A binder for this site on excisionase from Vibrionaceae faces a mixed chemical problem. The surface is largely helical, with nonpolar side chains lying among glutamates, threonines and exposed backbone. Burying the nonpolar groups is generally favorable, but any polar group that loses its water needs a new partner.

Target sequence: MELLTLPANKWVGSNIVTATFGLTEEALNNYRQKVWQQGKHYLKIGTSGEASLRKAKIVYNIAEINTWIESYPQQ

Starting antibody Fv: VH: EVQLQQSGPELVKPGASVKMSCKASGYIFTFIILHWVKQKPGQGLEWIGYIDPGSGETKYNEKFKGKATLTSDKSSSTAYMELSSLASEDSAVYYCARFNFRKGLLYWGQGTLVTVSA VL: NIMMTQSPSSLAVSAGEKVTMSCKSSQSLLFSDLSIILLAWYQQKPGQSPKLLIYWASKRESGVPDRFTGSGSGTDFTLTISSVQAEDLAVYYCHQTLSGPTFGGGTKLEIK

Co-folded model of the target and the binder:
Amino acid sequence: MELLTLPANKWVGSNIVTATFGLTEEALNNYRQKVWQQGKHYLKIGTSGEASLRKAKIVYNIAEINTWIESYPQQ
Amino acid sequence: EVQLQQSGPELVKPGASVKMSCKASGYIFTFIILHWVKQKPGQGLEWIGYIDPGSGETKYNEKFKGKATLTSDKSSSTAYMELSSLASEDSAVYYCARFNFRKGLLYWGQGTLVTVSA
Amino acid sequence: NIMMTQSPSSLAVSAGEKVTMSCKSSQSLLFSDLSIILLAWYQQKPGQSPKLLIYWASKRESGVPDRFTGSGSGTDFTLTISSVQAEDLAVYYCHQTLSGPTFGGGTKLEIK
Repeated sequence: MELLTLPANKWVGSNIVTATFGLTEEALNNYRQKVWQQGKHYLKIGTSGEASLRKAKIVYNIAEINTWIESYPQQ
Repeated sequence: EVQLQQSGPELVKPGASVKMSCKASGYIFTFIILHWVKQKPGQGLEWIGYIDPGSGETKYNEKFKGKATLTSDKSSSTAYMELSSLASEDSAVYYCARFNFRKGLLYWGQGTLVTVSA
Repeated sequence: NIMMTQSPSSLAVSAGEKVTMSCKSSQSLLFSDLSIILLAWYQQKPGQSPKLLIYWASKRESGVPDRFTGSGSGTDFTLTISSVQAEDLAVYYCHQTLSGPTFGGGTKLEIK
């Protein structure tokens, strides 16, 4: 029932992920490249009103990251 | 298993500097922020700052800017804290500590006792 | 700076009694959009390093006995020990990690 207290699909910046889990930017980059799925754990979003995404911001689904953390032994 | 092994006790004179270490094992050193905490004898815990061991980026409690300097060495998985211009109020146990991904400081070093004595 | 204030500074109780201690923050520790409260409780027994008890205000860390309960929201938080045991002799600290992490001043629990 604990998961019912977390907003589903809430997307946050890396600073919130660091504050919540203590993860560095290097860890986030590694997990995005090797284990996390775009659309589930993170998204790349445009920060301008243009059709092309020249500069993308990365946001994270903190609930999905928490589920991933709880599913694996952490070192 | 995750372990944080700190350097041994230091007896130092006022005005000197001291550099202590925290050797990490059991995890990828550059993936987790490492915190430093001060505790004067019989007193509470005081956050000093943290370091991102990958980038070297630091964040300090304003009280400790100019007093504490945090560094790290990726190749040895060791974080360091240097305290400068030591005075009697700097006599304390200093801890390194890290999150376990469960949103708290689960892993603590055993502490480094610093005694500033004339 | 988020200031953390704990009360009482100390208390003494008999084994088996219920203990409640307070932690107050100078601003909310809730990320309203996330329903996450960045507040933790630590136990420090004499001569030992602190031990994590509670995270996210109310979640017990693995291996922490059920008699320890964290509660509260916004700026007001409580740690409750439902039936104190002799081994609970310690200082208890609250800790926020939202902005420039800070600790409360601690509550010392003694057993009569």

Every structure and binding outcome here is computed, and none is measured. Numbering is sequential along each chain. Each round mutates the template, meaning the best design so far.

## Round 1: Early CDR-H1

What follows from heavy-chain G26→S + Y27→G?

Prediction: Modelled affinity falls sharply, and the template stays. Both original residues only graze target Q75, yet the variant has no reliable pose. Those contacts cannot explain the loss, so the glycine, the tyrosine or both may support the loop's shape.

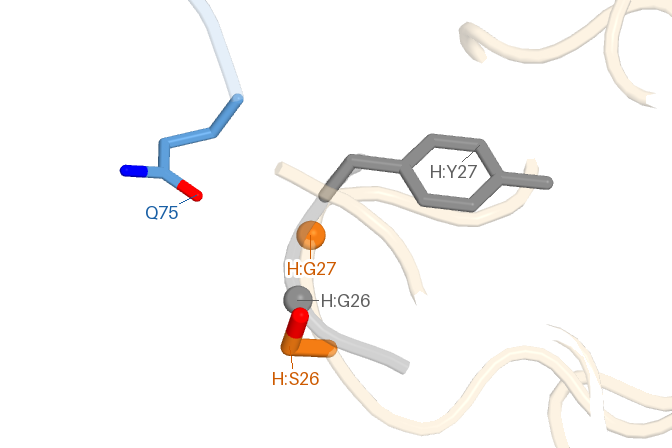
Heavy-chain G26→S + Y27→G overlaid on the template's pose near target Q75, with old side chains gray, new ones orange and target residues blue. Dashes in these pictures mark polar contacts in a single prediction; the text counts only contacts that most of the models share.

## Round 2: Similar sizes

How does heavy-chain I32→L + N100→T fare?

Prediction: The pair is predicted to be tolerated, without displacing the template. Heavy-chain L32 packs against target L23, which isoleucine only brushed, while position 100 remains peripheral. Light-chain W56 also gains target F21 and N66, so extra contacts need not make a better design.

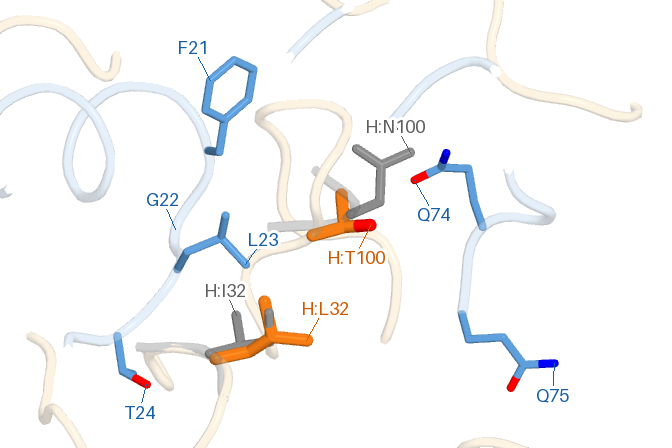
Heavy-chain I32→L + N100→T beside target F21 through T24, Q74 and Q75.

## Round 3: Arginine in, arginine out

What does heavy-chain P53→R + R98→Y do?

Prediction: It is predicted to be severely damaging and is dropped. In the template, heavy-chain P53 lightly meets target T24, and heavy-chain R98 hydrogen-bonds to the backbone of target Q75. The variant cannot be placed with confidence. Losing either that bond or proline's rigidity could be responsible.

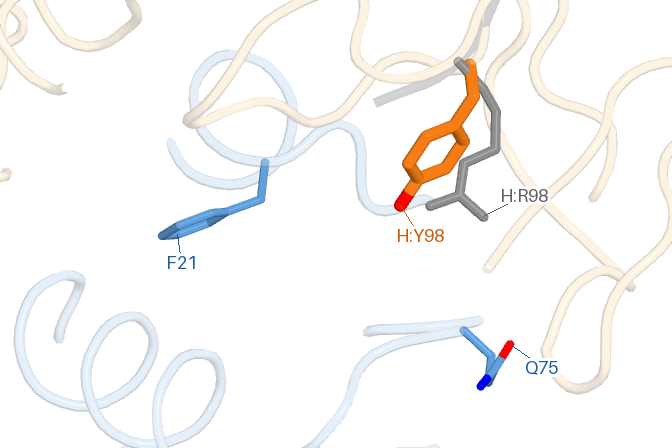
Heavy-chain R98→Y overlaid on the template's pose, with target F21 and Q75.

## Round 4: Two rings and a serine

What about heavy-chain Y27→A + F101→H with light-chain S35→N?

Prediction: Computed affinity drops steeply, so none is kept. Heavy-chain F101 had nestled against target L23, I69 and Q74, and light-chain S35 had hydrogen-bonded to the backbone of target T5. Polar histidine may suit that largely nonpolar patch poorly. However, no dependable pose emerges, and heavy-chain Y27 is again a suspect.

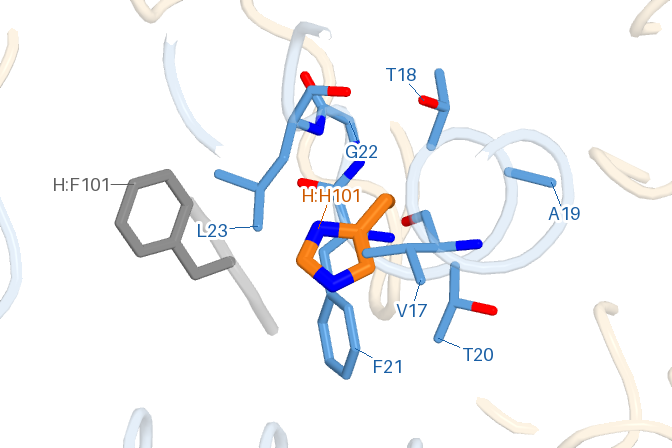
Heavy-chain F101→H overlaid on the template's pose beside target V17 through L23.

## Round 5: Smaller side chains

How does the interface respond to heavy-chain F99→V + light-chain S35→A?

Prediction: Expected affinity falls, and the template stands. Valine keeps phenylalanine's contact with target G22 but no longer packs against F21. Alanine lacks the hydroxyl that bonded to target T5. Either loss may outweigh a new hydrogen bond from heavy-chain K103 to the backbone of target A19.

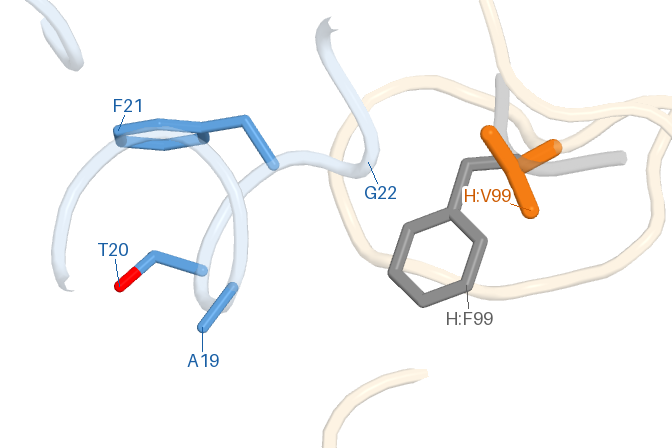
Heavy-chain F99→V beside target A19, T20, F21 and G22.

## Round 6: A mutation in each chain

Where does heavy-chain L106→K + light-chain F31→L lead?

Prediction: The pair is predicted to be advantageous and enters the template. Light-chain L31 rests on target I16, as phenylalanine did, and light-chain L38 gains target A19 and T20. Heavy-chain position 106 has no lasting target contact before or after. The smaller leucine may let CDR-L1 settle closer, though neither mutation is tested alone.

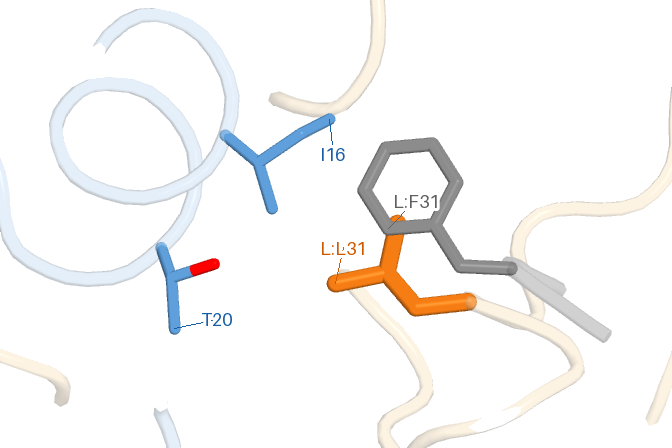
Light-chain F31→L with target I16 and T20.

## Round 7: An amide and a phenol

What comes of heavy-chain F99→Q + light-chain D33→Y?

Prediction: Modelled affinity falls, and both are set aside. Tyrosine packs against target K10 and I62, where aspartate only skimmed K10. Glutamine, however, loosens phenylalanine's hold on target F21 and G22, and light-chain L31 loses target I16. The losses appear to exceed the gains.

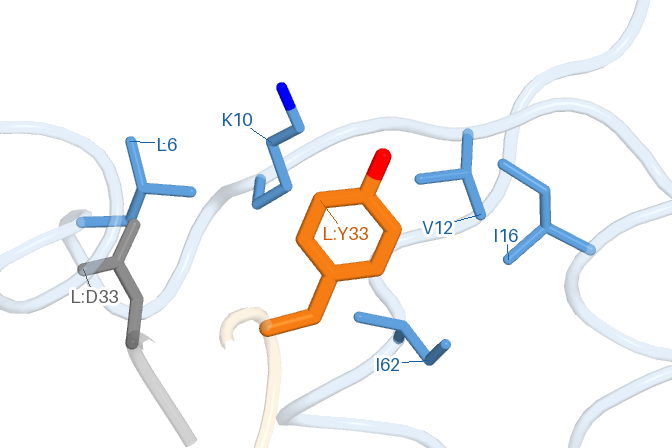
Light-chain D33→Y near target K10, V12, I16 and I62, with the template overlaid on the new pose.

## Round 8: Position 33 in both chains

And if the pairing is heavy-chain I33→A + light-chain D33→Y?

Prediction: This is predicted to be very damaging, leaving the template unchanged. Heavy-chain I33 had packed against target T18 and T24 and shared a backbone hydrogen bond with G22. Alanine retains only glancing contact, and heavy-chain F99 loses its packing too, although the tyrosine reaches target I62. Isoleucine's bulk may hold its own backbone in bonding position.

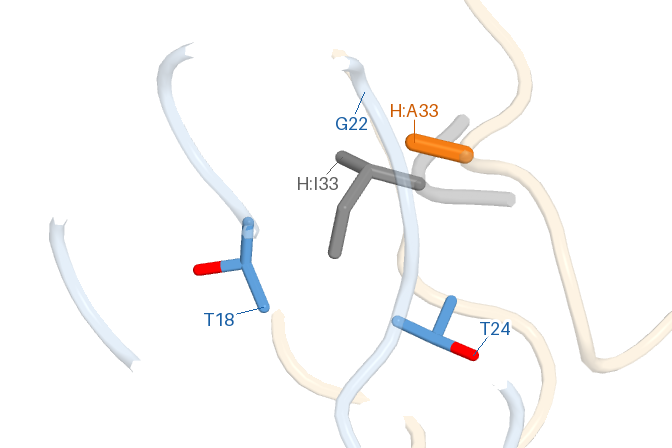
Heavy-chain I33→A with target T18, G22 and T24.

## Round 9: Rearranged charges

What happens with heavy-chain R102→G and light-chain D33→Y + I36→K?

Prediction: Computed affinity rises, and all three carry forward. The pose shifts. Heavy-chain R102 had packed against target F21 and formed a salt bridge with E70, whereas glycine bonds to F21 backbone to backbone. Light-chain K36, replacing a loosely placed isoleucine, now pairs with target E70, and light-chain Y33 covers target I16 and I62. The gain plausibly comes from burying more nonpolar surface while keeping that glutamate partnered.

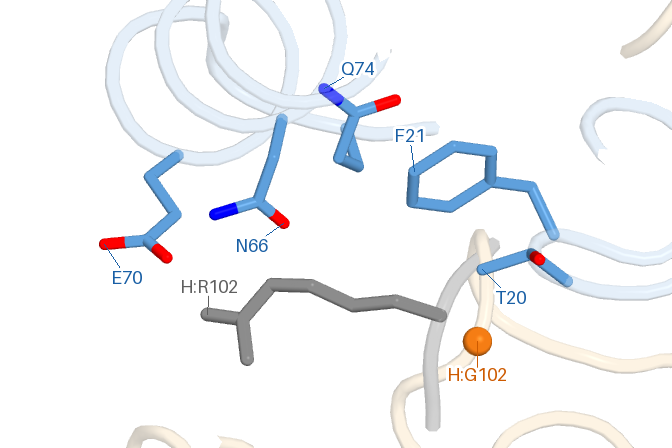
Heavy-chain R102→G with target T20, F21, N66, E70 and Q74.

## Round 10: Redistributed rings

How about heavy-chain F101→I with light-chain Y33→N + L34→F?

Prediction: Expected affinity holds about level, and the template is retained. Isoleucine keeps target L23 and I69 and trades Q74 for F21, suggesting that a ring is optional there. Light-chain F34 adds target T20, while light-chain N33 leaves target I16 and I62 for N9 and V12. The light-chain K36 salt bridge also disappears, so gains and losses seem to cancel.

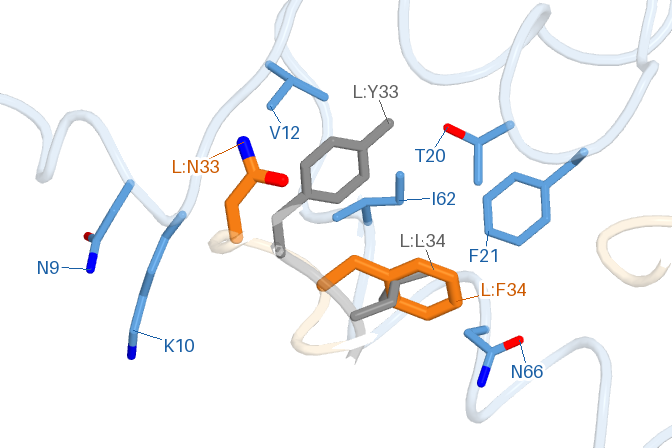
Light-chain Y33→N + L34→F among target N9, V12, T20, F21, I62 and N66.

## Round 11: Two reversions

What is the effect of light-chain Y33→D + K36→I?

Prediction: The reversion is predicted to be damaging and is discarded. Aspartate gives up the packing against target I16 and I62, and isoleucine cannot pair with target E70. Light-chain L34 also loses target F21 and N66. The light-chain pair therefore contributes alongside heavy-chain G102, though each member's share is unknown.

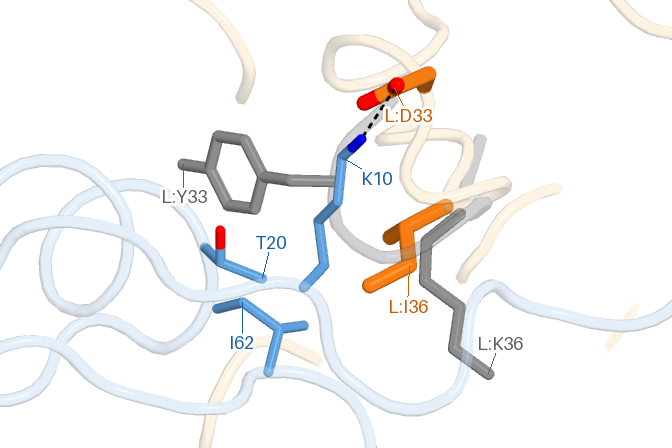
Light-chain Y33→D + K36→I near target K10, T20 and I62, with the template overlaid on the new pose.

## Round 12: Heavy-chain aromatics

What should we expect from heavy-chain F31→W + Y107→L?

Prediction: Modelled affinity declines, so neither is adopted. Tryptophan keeps phenylalanine's packing against target E26, A27, N30 and Y31, but only part of its hydrogen bonding to T24. Leucine loses tyrosine's faint contact with target Q74 and Q75. The larger ring may nudge the backbone, but either mutation could carry the cost.

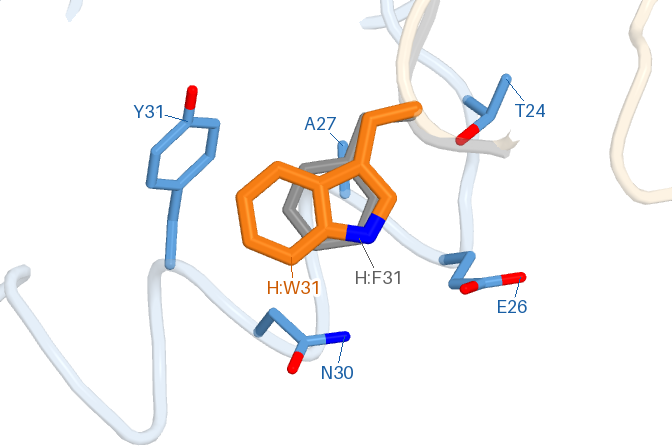
Heavy-chain F31→W against target T24, E26, A27, N30 and Y31.

## Round 13: Within CDR-H3

How does heavy-chain F99→Q + K103→P turn out?

Prediction: Computed affinity rises, giving a new template. Heavy-chain F99 by now only brushes target F21 and G22, and glutamine instead hydrogen-bonds to the backbone of target T20. Unlike in round 7, there is little packing to sacrifice. Proline swaps lysine's slight contact with target I69 and E70 for a touch on T20, and may stiffen the loop. Light-chain K59 gains a salt bridge to target E70, while heavy-chain G102 loses its backbone bond and light-chain Y33 leaves target I62. Neither mutation can claim sole credit.

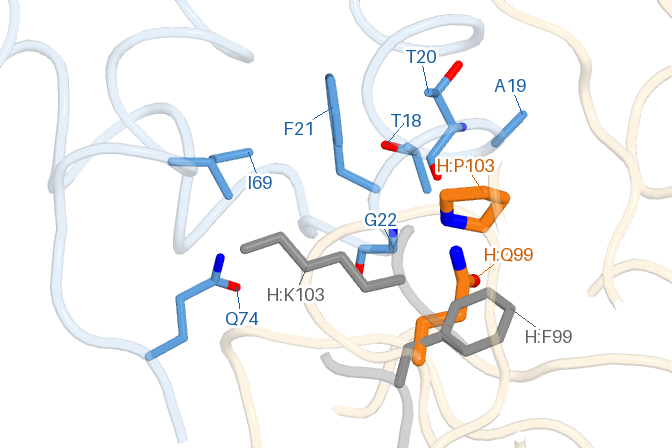
Heavy-chain F99→Q + K103→P near target T18 through G22, I69 and Q74.

## Round 14: Across the heavy-chain loops

What results from heavy-chain T30→N + G54→R + Q99→N?

Prediction: The trio is predicted to be damaging, and the template remains. Arginine forms a salt bridge with target E26, which glycine scarcely reached, but heavy-chain N30 loses threonine's hydrogen bond to that glutamate. Heavy-chain N99 exchanges the bond to target T20 for packing against F21 and G22. An exposed salt bridge may be too little compensation.

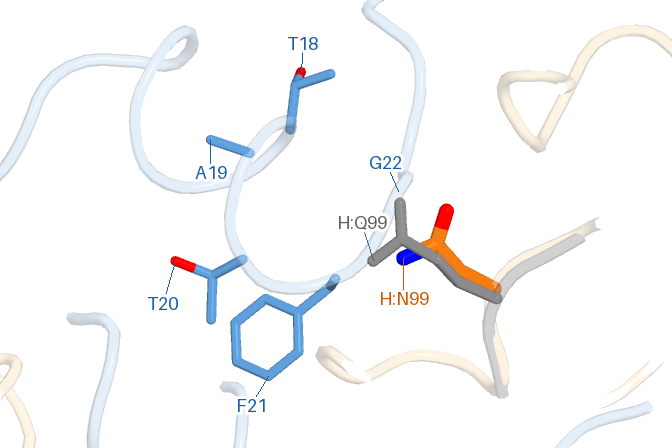
Heavy-chain Q99→N beside target T18 through G22.

## Round 15: One carbon shorter, one longer

What does heavy-chain Q99→N + light-chain S32→T bring?

Prediction: Expected affinity is essentially unchanged, and the template is kept. Asparagine again trades the target T20 bond for F21 and G22 packing, and threonine merely grazes target A8 where serine made no stable contact. Heavy-chain G102 regains its backbone bond as heavy-chain R98 loses its own. This points toward heavy-chain T30→N or G54→R as the cost in round 14.

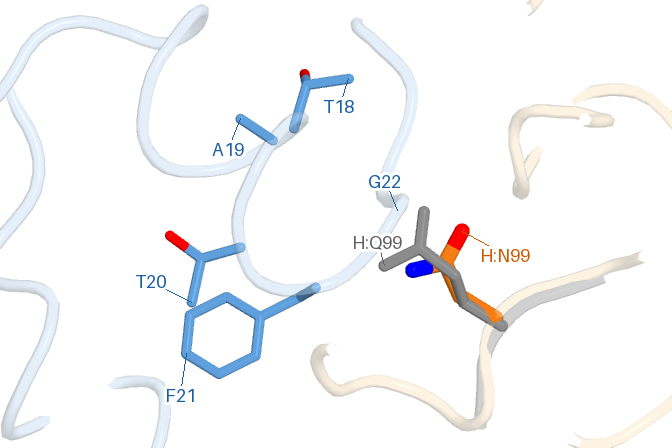
Heavy-chain Q99→N with target T18, A19, T20, F21 and G22.

## The resulting design

The round 13 template is the overall best, with a confidently modelled interface and predicted binding far better than at the start. It carries heavy-chain F99→Q + R102→G + K103→P + L106→K and light-chain F31→L + D33→Y + I36→K.

Final sequence: VH: EVQLQQSGPELVKPGASVKMSCKASGYIFTFIILHWVKQKPGQGLEWIGYIDPGSGETKYNEKFKGKATLTSDKSSSTAYMELSSLASEDSAVYYCARQNFGPGLKYWGQGTLVTVSA VL: NIMMTQSPSSLAVSAGEKVTMSCKSSQSLLLSYLSKILLAWYQQKPGQSPKLLIYWASKRESGVPDRFTGSGSGTDFTLTISSVQAEDLAVYYCHQTLSGPTFGGGTKLEIK

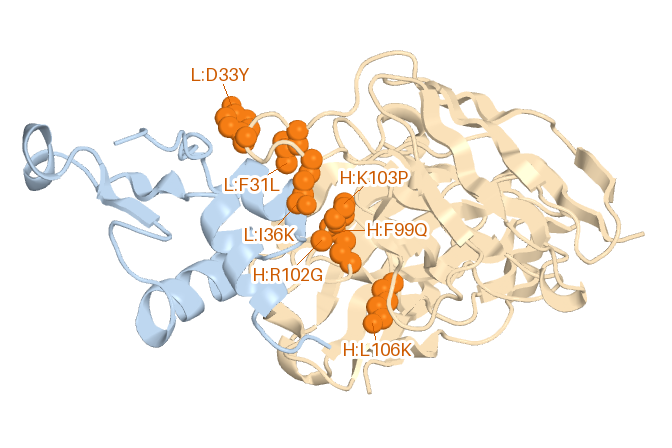
The whole final complex, with the target pale blue, the binder pale orange and side chains that differ from the start as orange spheres.

## What does this target want?

The predictions favor a heavy chain that hydrogen-bonds along target G22, T24 and E26, using threonine at 30, phenylalanine at 31 and isoleucine at 33. They favor a nonpolar heavy-chain residue 101 against target L23 and I69. An amide suits heavy-chain 99 in the later pose, alongside G102 and P103.

On the light chain, they favor tyrosine at 33 and leucine at 34 over target I16 and I62, plus a positive partner for target E70, supplied by light-chain K36 and later K59.

They argue against shrinking heavy-chain I33 or disturbing heavy-chain G26, Y27, P53 and R98, and less strongly against enlarging heavy-chain F31. Each warning comes from combined mutations, so the blame at any single position remains uncertain.